Reshaping a nanobody against a Bacteroidota glyoxalase

The nanobody covers a mostly helical surface of a glyoxalase from Bacteroidota, along with a loop near the enzyme's N-terminus. Lysines and arginines are plentiful there, mixed with glutamates, amide side chains and a few nonpolar residues.

Target sequence: MNRTDKIKACRPHITIKECKNTSGEEQFQNQVLRPILKFQNELLIKLFLSNCKTYKINFTEFSSEEKYEYIDNIFKKDFKIRASFIGTVIALLTLEEFEKYSVNQQLYNKRIIQMLAERLKNQTA

Starting nanobody: EVKLVESGGGLVQPGGSLRLSCAASGSTSKIFEMGWYRQTPGKQRDLVADIEGDRFPAYGDSVKGRFTISRDNTKNTVYLQMNSLKPEDTAVYYCYGEDFSGVRYWGQGTQVTVSS

This is the structural model for those sequences.
Amino acid sequence: MNRTDKIKACRPHITIKECKNTSGEEQFQNQVLRPILKFQNELLIKLFLSNCKTYKINFTEFSSEEKYEYIDNIFKKDFKIRASFIGTVIALLTLEEFEKYSVNQQLYNKRIIQMLAERLKNQTA
Amino acid sequence: EVKLVESGGGLVQPGGSLRLSCAASGSTSKIFEMGWYRQTPGKQRDLVADIEGDRFPAYGDSVKGRFTISRDNTKNTVYLQMNSLKPEDTAVYYCYGEDFSGVRYWGQGTQVTVSS
Repeated sequence: MNRTDKIKACRPHITIKECKNTSGEEQFQNQVLRPILKFQNELLIKLFLSNCKTYKINFTEFSSEEKYEYIDNIFKKDFKIRASFIGTVIALLTLEEFEKYSVNQQLYNKRIIQMLAERLKNQTA
Repeated sequence: EVKLVESGGGLVQPGGSLRLSCAASGSTSKIFEMGWYRQTPGKQRDLVADIEGDRFPAYGDSVKGRFTISRDNTKNTVYLQMNSLKPEDTAVYYCYGEDFSGVRYWGQGTQVTVSS
């Protein structure tokens, strides 16, 4: 079983939306990024909290407002953390999906961070 | 247990509009994904629209541009604004929610009928 087959077998089953009026970027978000983020959800939370501990951030003691602000800022201001989290998503792309990703890396990286931040905010409240 | 209650279904003429609501209640607090499926007799349920949090909607091809999904600030209620309704939109519409563990919950369904 090749890498592509193994990757697709790991990811959650997502209803495929055939959207002729949807941009290629929106299709990639819904058909590729969303399944990967669902699969990685628990790991991403653990990684986020582990990074807070390493940097001595008492995140769990923050108010909800402070948690939202911290999440919004950390991925903008710390390129090492940003790259680490993007890496956890890229690692689960098939090679064909990576080719699509690489054509518009800046846009897809921004979308990954937006979707990830939303998941973190909704789970920490 | 999570409970989903739909409302807003009914009879409407072609070209008309309806707004469906679905409220989640119960002991489970972290429904991240909510959305709508629809089913005609003898067919499987088809995805109409869903939304992660309140920011990332997705739509089926047959409804994109006519239907809008949204979610309130509490994130416990999802709405489906259905405009430019066609006879082909006639179905039972089911609300669903999915928690972060991947567990799905379903409403009982509400009938939408588009007819002259």

Numbering is sequential along each chain and follows no antibody scheme. Every structure and every effect on binding described here is predicted by computation, not measured.

At the start, the binder's Glu33, Asp50, Glu52 and Glu98 form salt bridges with a basic patch made of the target's Lys17, Arg34, Lys38 and Arg119. The binder's Phe32, Phe56 and Phe100 lie along the target helix that carries Gln114 through Gln123. Each variant makes one or two changes to the nanobody of the best design so far and is compared with that design.

1. Phe56Tyr adds a hydroxyl to a CDR2 ring that rests on the target's Gln114, Met115 and Glu118. The calculation disfavors it, and the starting design stays. No reliable pose emerges, so contacts cannot explain the result, though a hydroxyl may be costly to bury here.

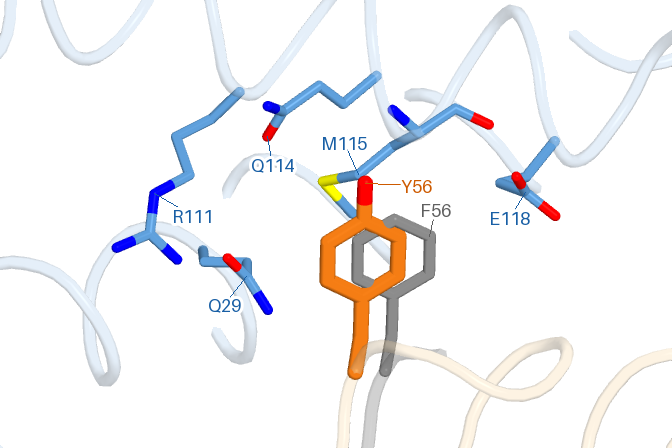
Phe56Tyr near Gln114, Met115 and Glu118, with the old side chain gray, the new one orange and target residues blue. Here and below, any dashes link polar atoms that lie close in one sampled model; some don't hold up in repeat predictions, and the text doesn't count them.

2. Asp54Ser/Arg55Lys changes two CDR2 neighbors: an aspartate close to the like charge of target Glu118, and an arginine lying against that glutamate. The pair is favored and becomes the best design so far. Ser54 makes a backbone hydrogen bond to Glu118, while Lys55 keeps the packing but approaches target Lys121. Relief of repulsion between the acids may contribute, although neither change is tested alone.

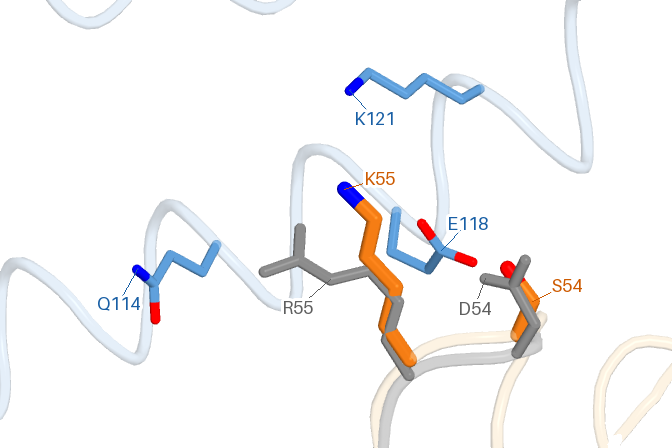
Asp54Ser/Arg55Lys beside target Gln114, Glu118 and Lys121.

3. Gly102Gln puts a side chain on a CDR3 position that has no lasting contact with the target. The calculation favors the change, which is carried forward. Gln102 rests on target Pro12, and binder Ala58 now meets target Ile16. The glutamine probably extends the interface to a surface that glycine cannot reach.

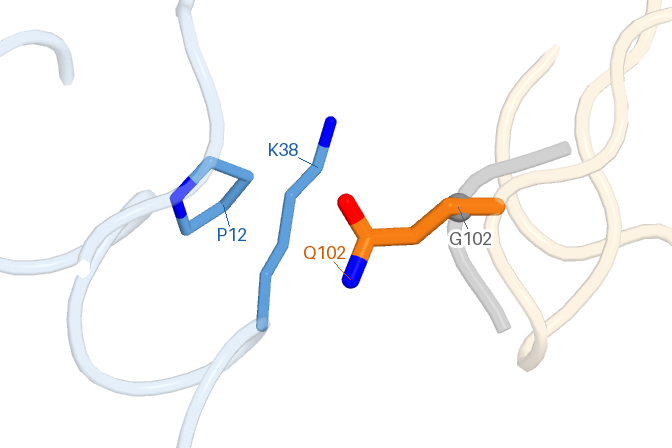
Gly102Gln with target Pro12 and Lys38.

4. Ser54Gly/Phe100Leu alters the serine bonded to target Glu118 and the CDR3 ring covering target Asn122 and Gln123. This variant is strongly disfavored and is dropped. Gly54 keeps the backbone bond, but Leu100 touches only Gln123. Lost aromatic surface is a plausible cause, as is a more flexible CDR2.

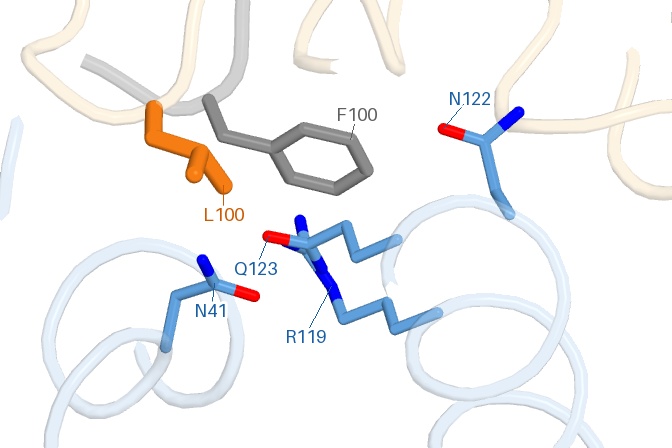
Phe100Leu among target Asn41, Arg119, Asn122 and Gln123.

5. Glu33Asp/Ser54Thr shortens the CDR1 acid that bridges target Arg34 and Lys38, and adds a methyl to the serine at target Glu118. The calculation sees little difference, so neither is kept. Both salt bridges and the backbone bond survive, which suggests that these similar side chains do the same jobs.

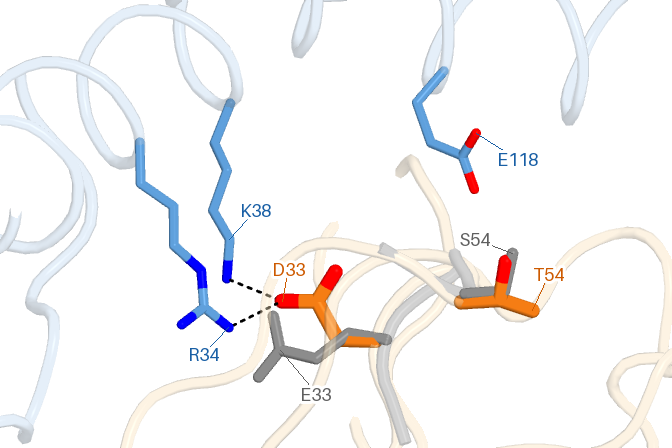
Glu33Asp/Ser54Thr with target Arg34, Lys38 and Glu118.

6. Lys55His replaces the lysine that leans on target Glu118 near target Lys121. The result is essentially unchanged, and lysine stays. His55 keeps the packing, hydrogen-bonds to Glu118 and avoids the like-charge pairing. The new bond may do little more than replace one with water.

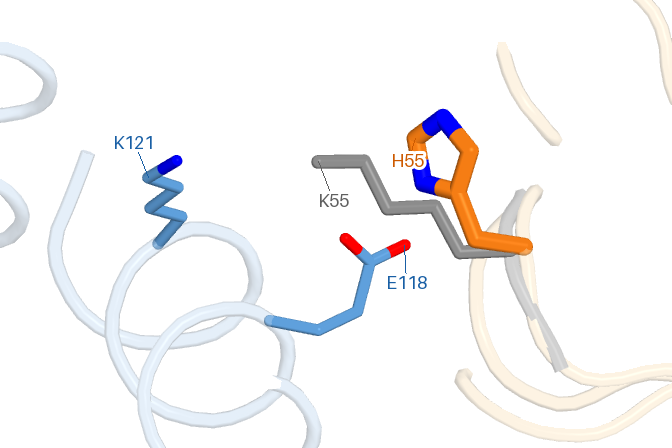
Lys55His beside target Glu118 and Lys121.

7. Phe56Trp/Phe100Glu enlarges the ring on target Gln114, Met115 and Glu118, and exchanges the ring on target Asn122 and Gln123 for an acid. Disfavored by the calculation, the pair is set aside. Trp56 additionally reaches target Gln29, while Glu100 trades the old packing for a backbone hydrogen bond to target Asn41. Losing one ring may outweigh enlarging the other, or tryptophan itself may fit poorly.

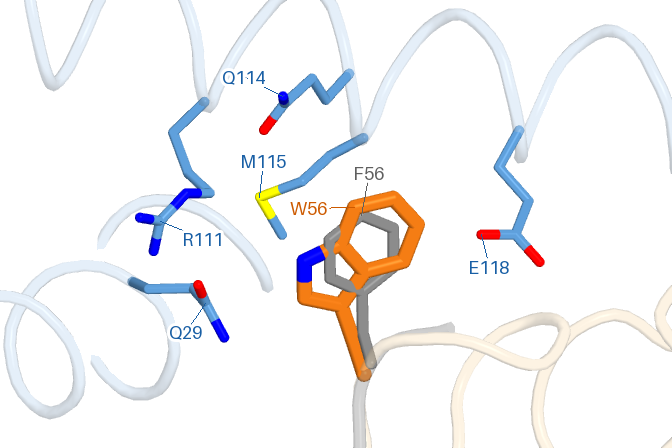
Phe56Trp among target Gln29, Arg111, Gln114, Met115 and Glu118.

8. Lys55Arg/Ala58Ser restores arginine against target Glu118 and adds a hydroxyl to the alanine on target Ile16. The variant comes out about level and is not retained. Arg55 still lies on Glu118, and Ser58 hydrogen-bonds to target Lys17 instead of touching Ile16, apparently an even exchange.

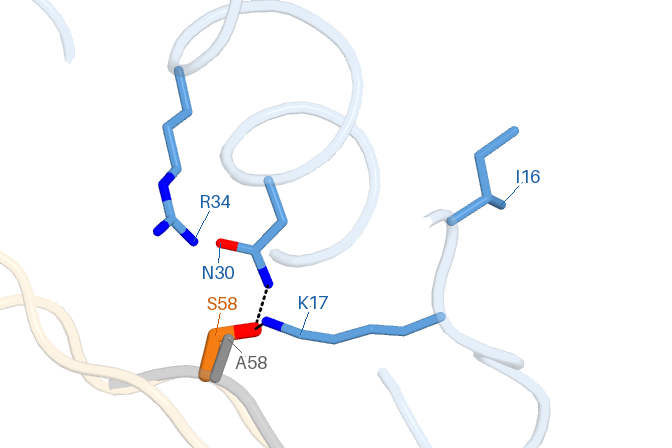
Ala58Ser with target Ile16, Lys17, Asn30 and Arg34.

9. Glu52Asp shortens a CDR2 acid that lies against target Arg34 and forms salt bridges with both it and target Arg119. The calculation disfavors this, so glutamate remains. Asp52 holds only the Arg34 bridge, and binder Ser54 and Lys55 lose their contacts with target Glu118. The extra methylene seems necessary to span both arginines.

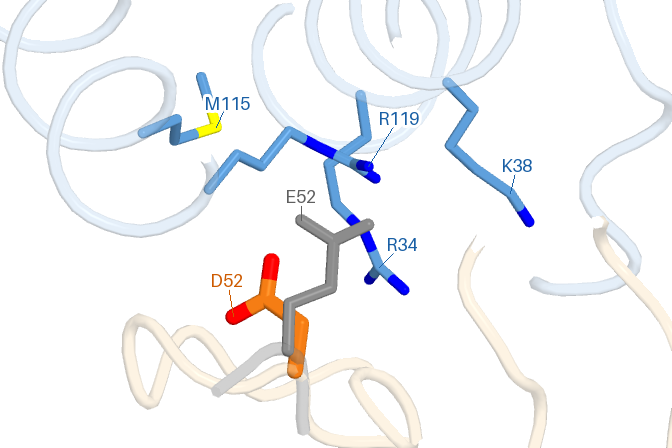
Glu52Asp among target Arg34, Lys38, Met115 and Arg119.

10. Ser29Glu/Arg104Lys changes a CDR1 serine that grazes target Asn122 and a CDR3 arginine near the like charge of target Lys38. Neither favored nor disfavored, the pair is left behind. Glu29 still only skims Asn122, and Lys104 has no persistent partner, so both appear peripheral in this pose.

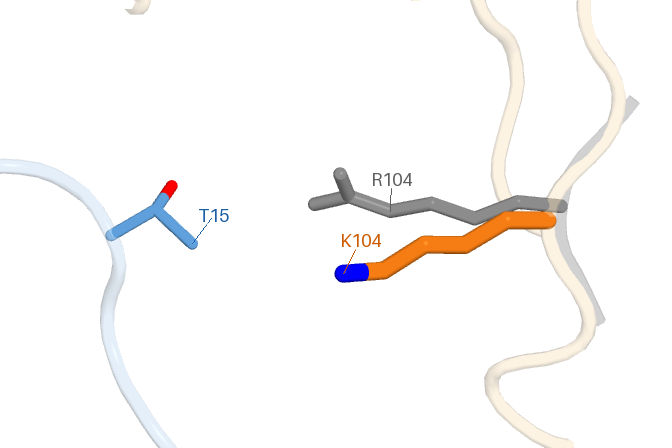
Arg104Lys near target Thr15.

11. Lys30Arg/Asp50Ala swaps a CDR1 lysine without a stable contact and removes a CDR2 acid that touches target Ile16 and bridges to target Arg34. The calculation favors this variant, making it the best design so far. Arg30 forms a salt bridge with target Glu42, while Ala50 sits free of the target. Binder Ser29, Phe56 and Phe100 gain backbone hydrogen bonds to target Gln123, Arg34 and Asn41, respectively, and binder Glu33 lets go of Arg34. The nanobody seems to settle differently, helped by the new bridge, by less crowding of acids, or by both.

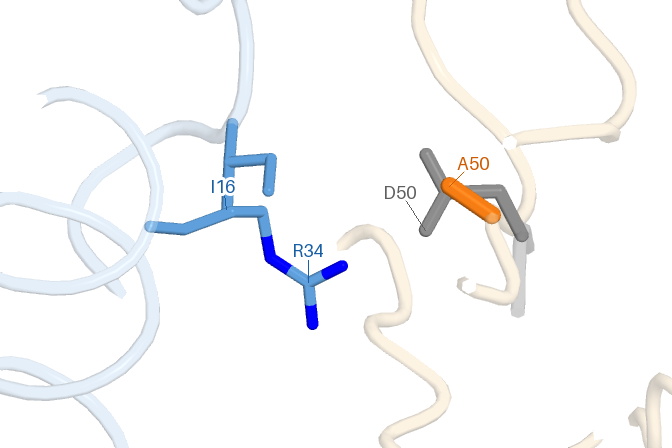
Asp50Ala beside target Ile16 and Arg34.

12. Pro57Gln replaces a CDR2 proline in glancing contact with target Glu26 and Arg34. It is disfavored and discarded. Gln57 makes only faint contacts, and the binder loses the Arg30 salt bridge and the backbone bonds from Ser29 and Phe100. Proline's rigidity may help set the pose of the whole nanobody.

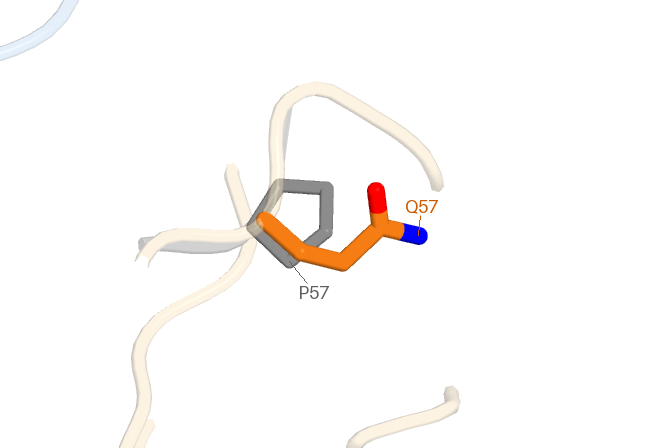
Pro57Gln, with no target residue near enough to draw.

13. Gln102Gly removes a side chain that by now rests on target Pro12 and Lys38 and hydrogen-bonds to the Lys38 backbone. The calculation strongly disfavors the reversal, and glutamine stays. Gly102 holds no contact, and binder Arg30 and Phe100 both part from target Glu42. Together with variant 3, this points to Gln102 as an anchor for CDR3.

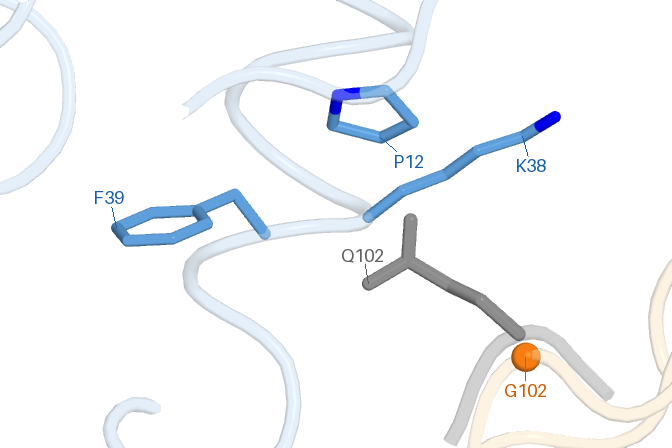
Gln102Gly with target Pro12, Lys38 and Phe39.

14. Ser29Asn/Phe32Pro changes two CDR1 residues, one with a backbone bond to target Gln123 and one spread over target Glu118, Arg119 and Asn122. The pair is heavily disfavored and goes no further. The complex cannot be modelled with confidence. Proline removes both an aromatic ring and a backbone NH, a plausible cause, but Asn29 may share the blame.

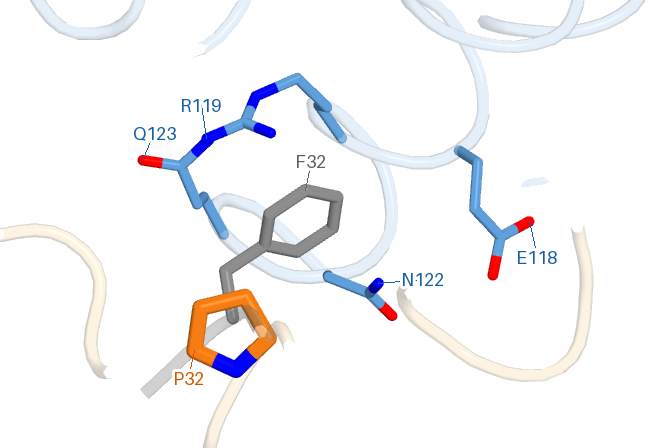
Phe32Pro beside target Glu118, Arg119, Asn122 and Gln123.

15. Glu33Gln/Lys55Tyr neutralizes the acid paired with target Lys38 and puts a ring in place of the lysine on target Glu118. By a wide margin, the calculation disfavors it, and it is not kept. There is no dependable pose to inspect. Since aspartate is tolerated at position 33, the lost charge may matter, though tyrosine could also be too bulky.

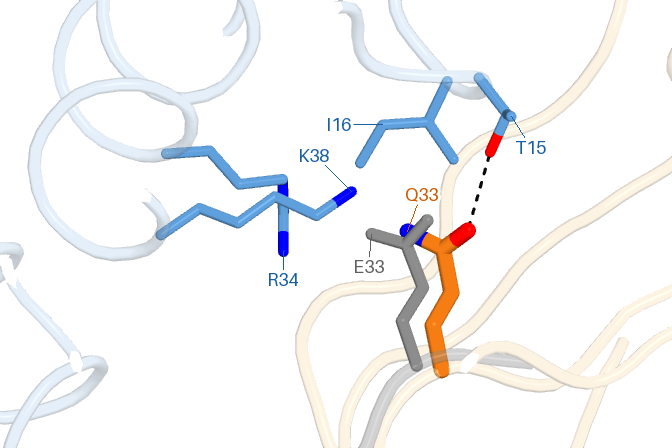
Glu33Gln among target Thr15, Ile16, Arg34 and Lys38.

16. Gly53Ala/Ser54Asp adds a methyl to a glycine that brushes target Glu118 and Asn122, and returns an acid to the position bonded to Glu118. The outcome is about even, leaving the best design so far in place. Asp54 again faces a like charge, but binder Ala53 packs against Glu118 and binder Lys55 forms a salt bridge with it. These gains may offset the repulsion and the loss of the binder's Arg30 bridge.

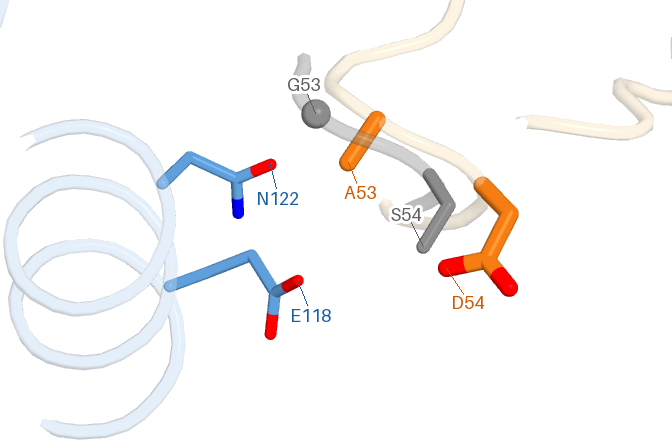
Gly53Ala/Ser54Asp near target Glu118 and Asn122.

17. Glu98Pro/Ser101Gly replaces two CDR3 residues, an acid bridged to target Lys38 and a serine hydrogen-bonded to target Glu42. This variant is strongly disfavored and is not carried forward. No trustworthy pose results. Two polar groups are gone, and proline and glycine could also reshape the loop, but these effects cannot be separated.

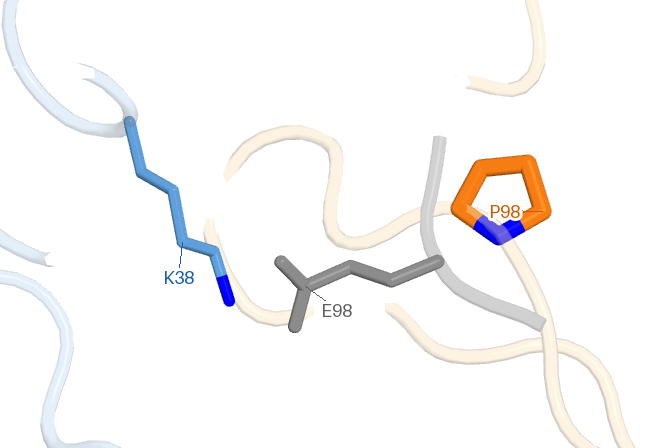
Glu98Pro beside target Lys38.

18. Ser29His/Glu52Asp enlarges the serine bonded to target Gln123 and shortens the acid between target Arg34 and Arg119. The calculation disfavors the pair sharply, and neither change is kept. The binding pose is too uncertain to read. Glu52Asp is disfavored alone in variant 9 and probably contributes, while histidine's share is unknown.

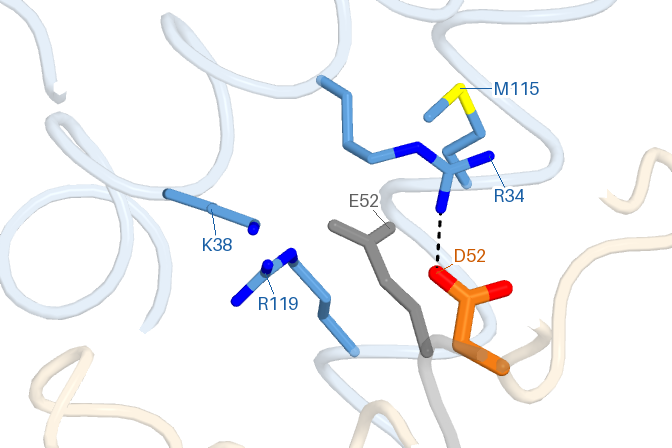
Glu52Asp with target Arg34, Lys38, Met115 and Arg119.

The best design overall is variant 11, which carries Lys30Arg/Asp50Ala/Asp54Ser/Arg55Lys/Gly102Gln. It is strongly favored over the start, and its interface is predicted with moderate confidence.

Final nanobody: EVKLVESGGGLVQPGGSLRLSCAASGSTSRIFEMGWYRQTPGKQRDLVAAIEGSKFPAYGDSVKGRFTISRDNTKNTVYLQMNSLKPEDTAVYYCYGEDFSQVRYWGQGTQVTVSS

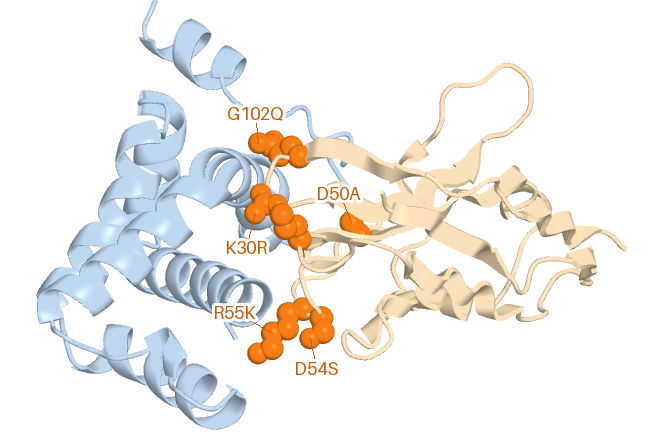
The final complex, with the target pale blue, the binder pale orange and side chains that differ from the start as orange spheres.

Against this target, the predictions favor well-placed acids on the basic patch. Binder Glu52 has the length to reach target Arg34 and Arg119, while acids at binder positions 33 and 98 meet target Lys38. Not every acid is needed: alanine at position 50 is favored when combined with Arg30, which pairs with target Glu42.

Around these charges, the predictions favor phenylalanines at binder positions 32, 56 and 100 along the target helix, although only position 56 is tested alone. The best-supported addition is Gln102, against target Pro12 and Lys38. Binder positions 54 and 55, beside target Glu118, are more forgiving, accepting serine or threonine at the first and lysine, arginine or histidine at the second. The calculation argues against shortening Glu52, stripping Gln102, or replacing Pro57 or the phenylalanines. With less certainty, because the changes come in pairs, it also argues against neutralizing Glu33 or putting proline at positions 32 and 98.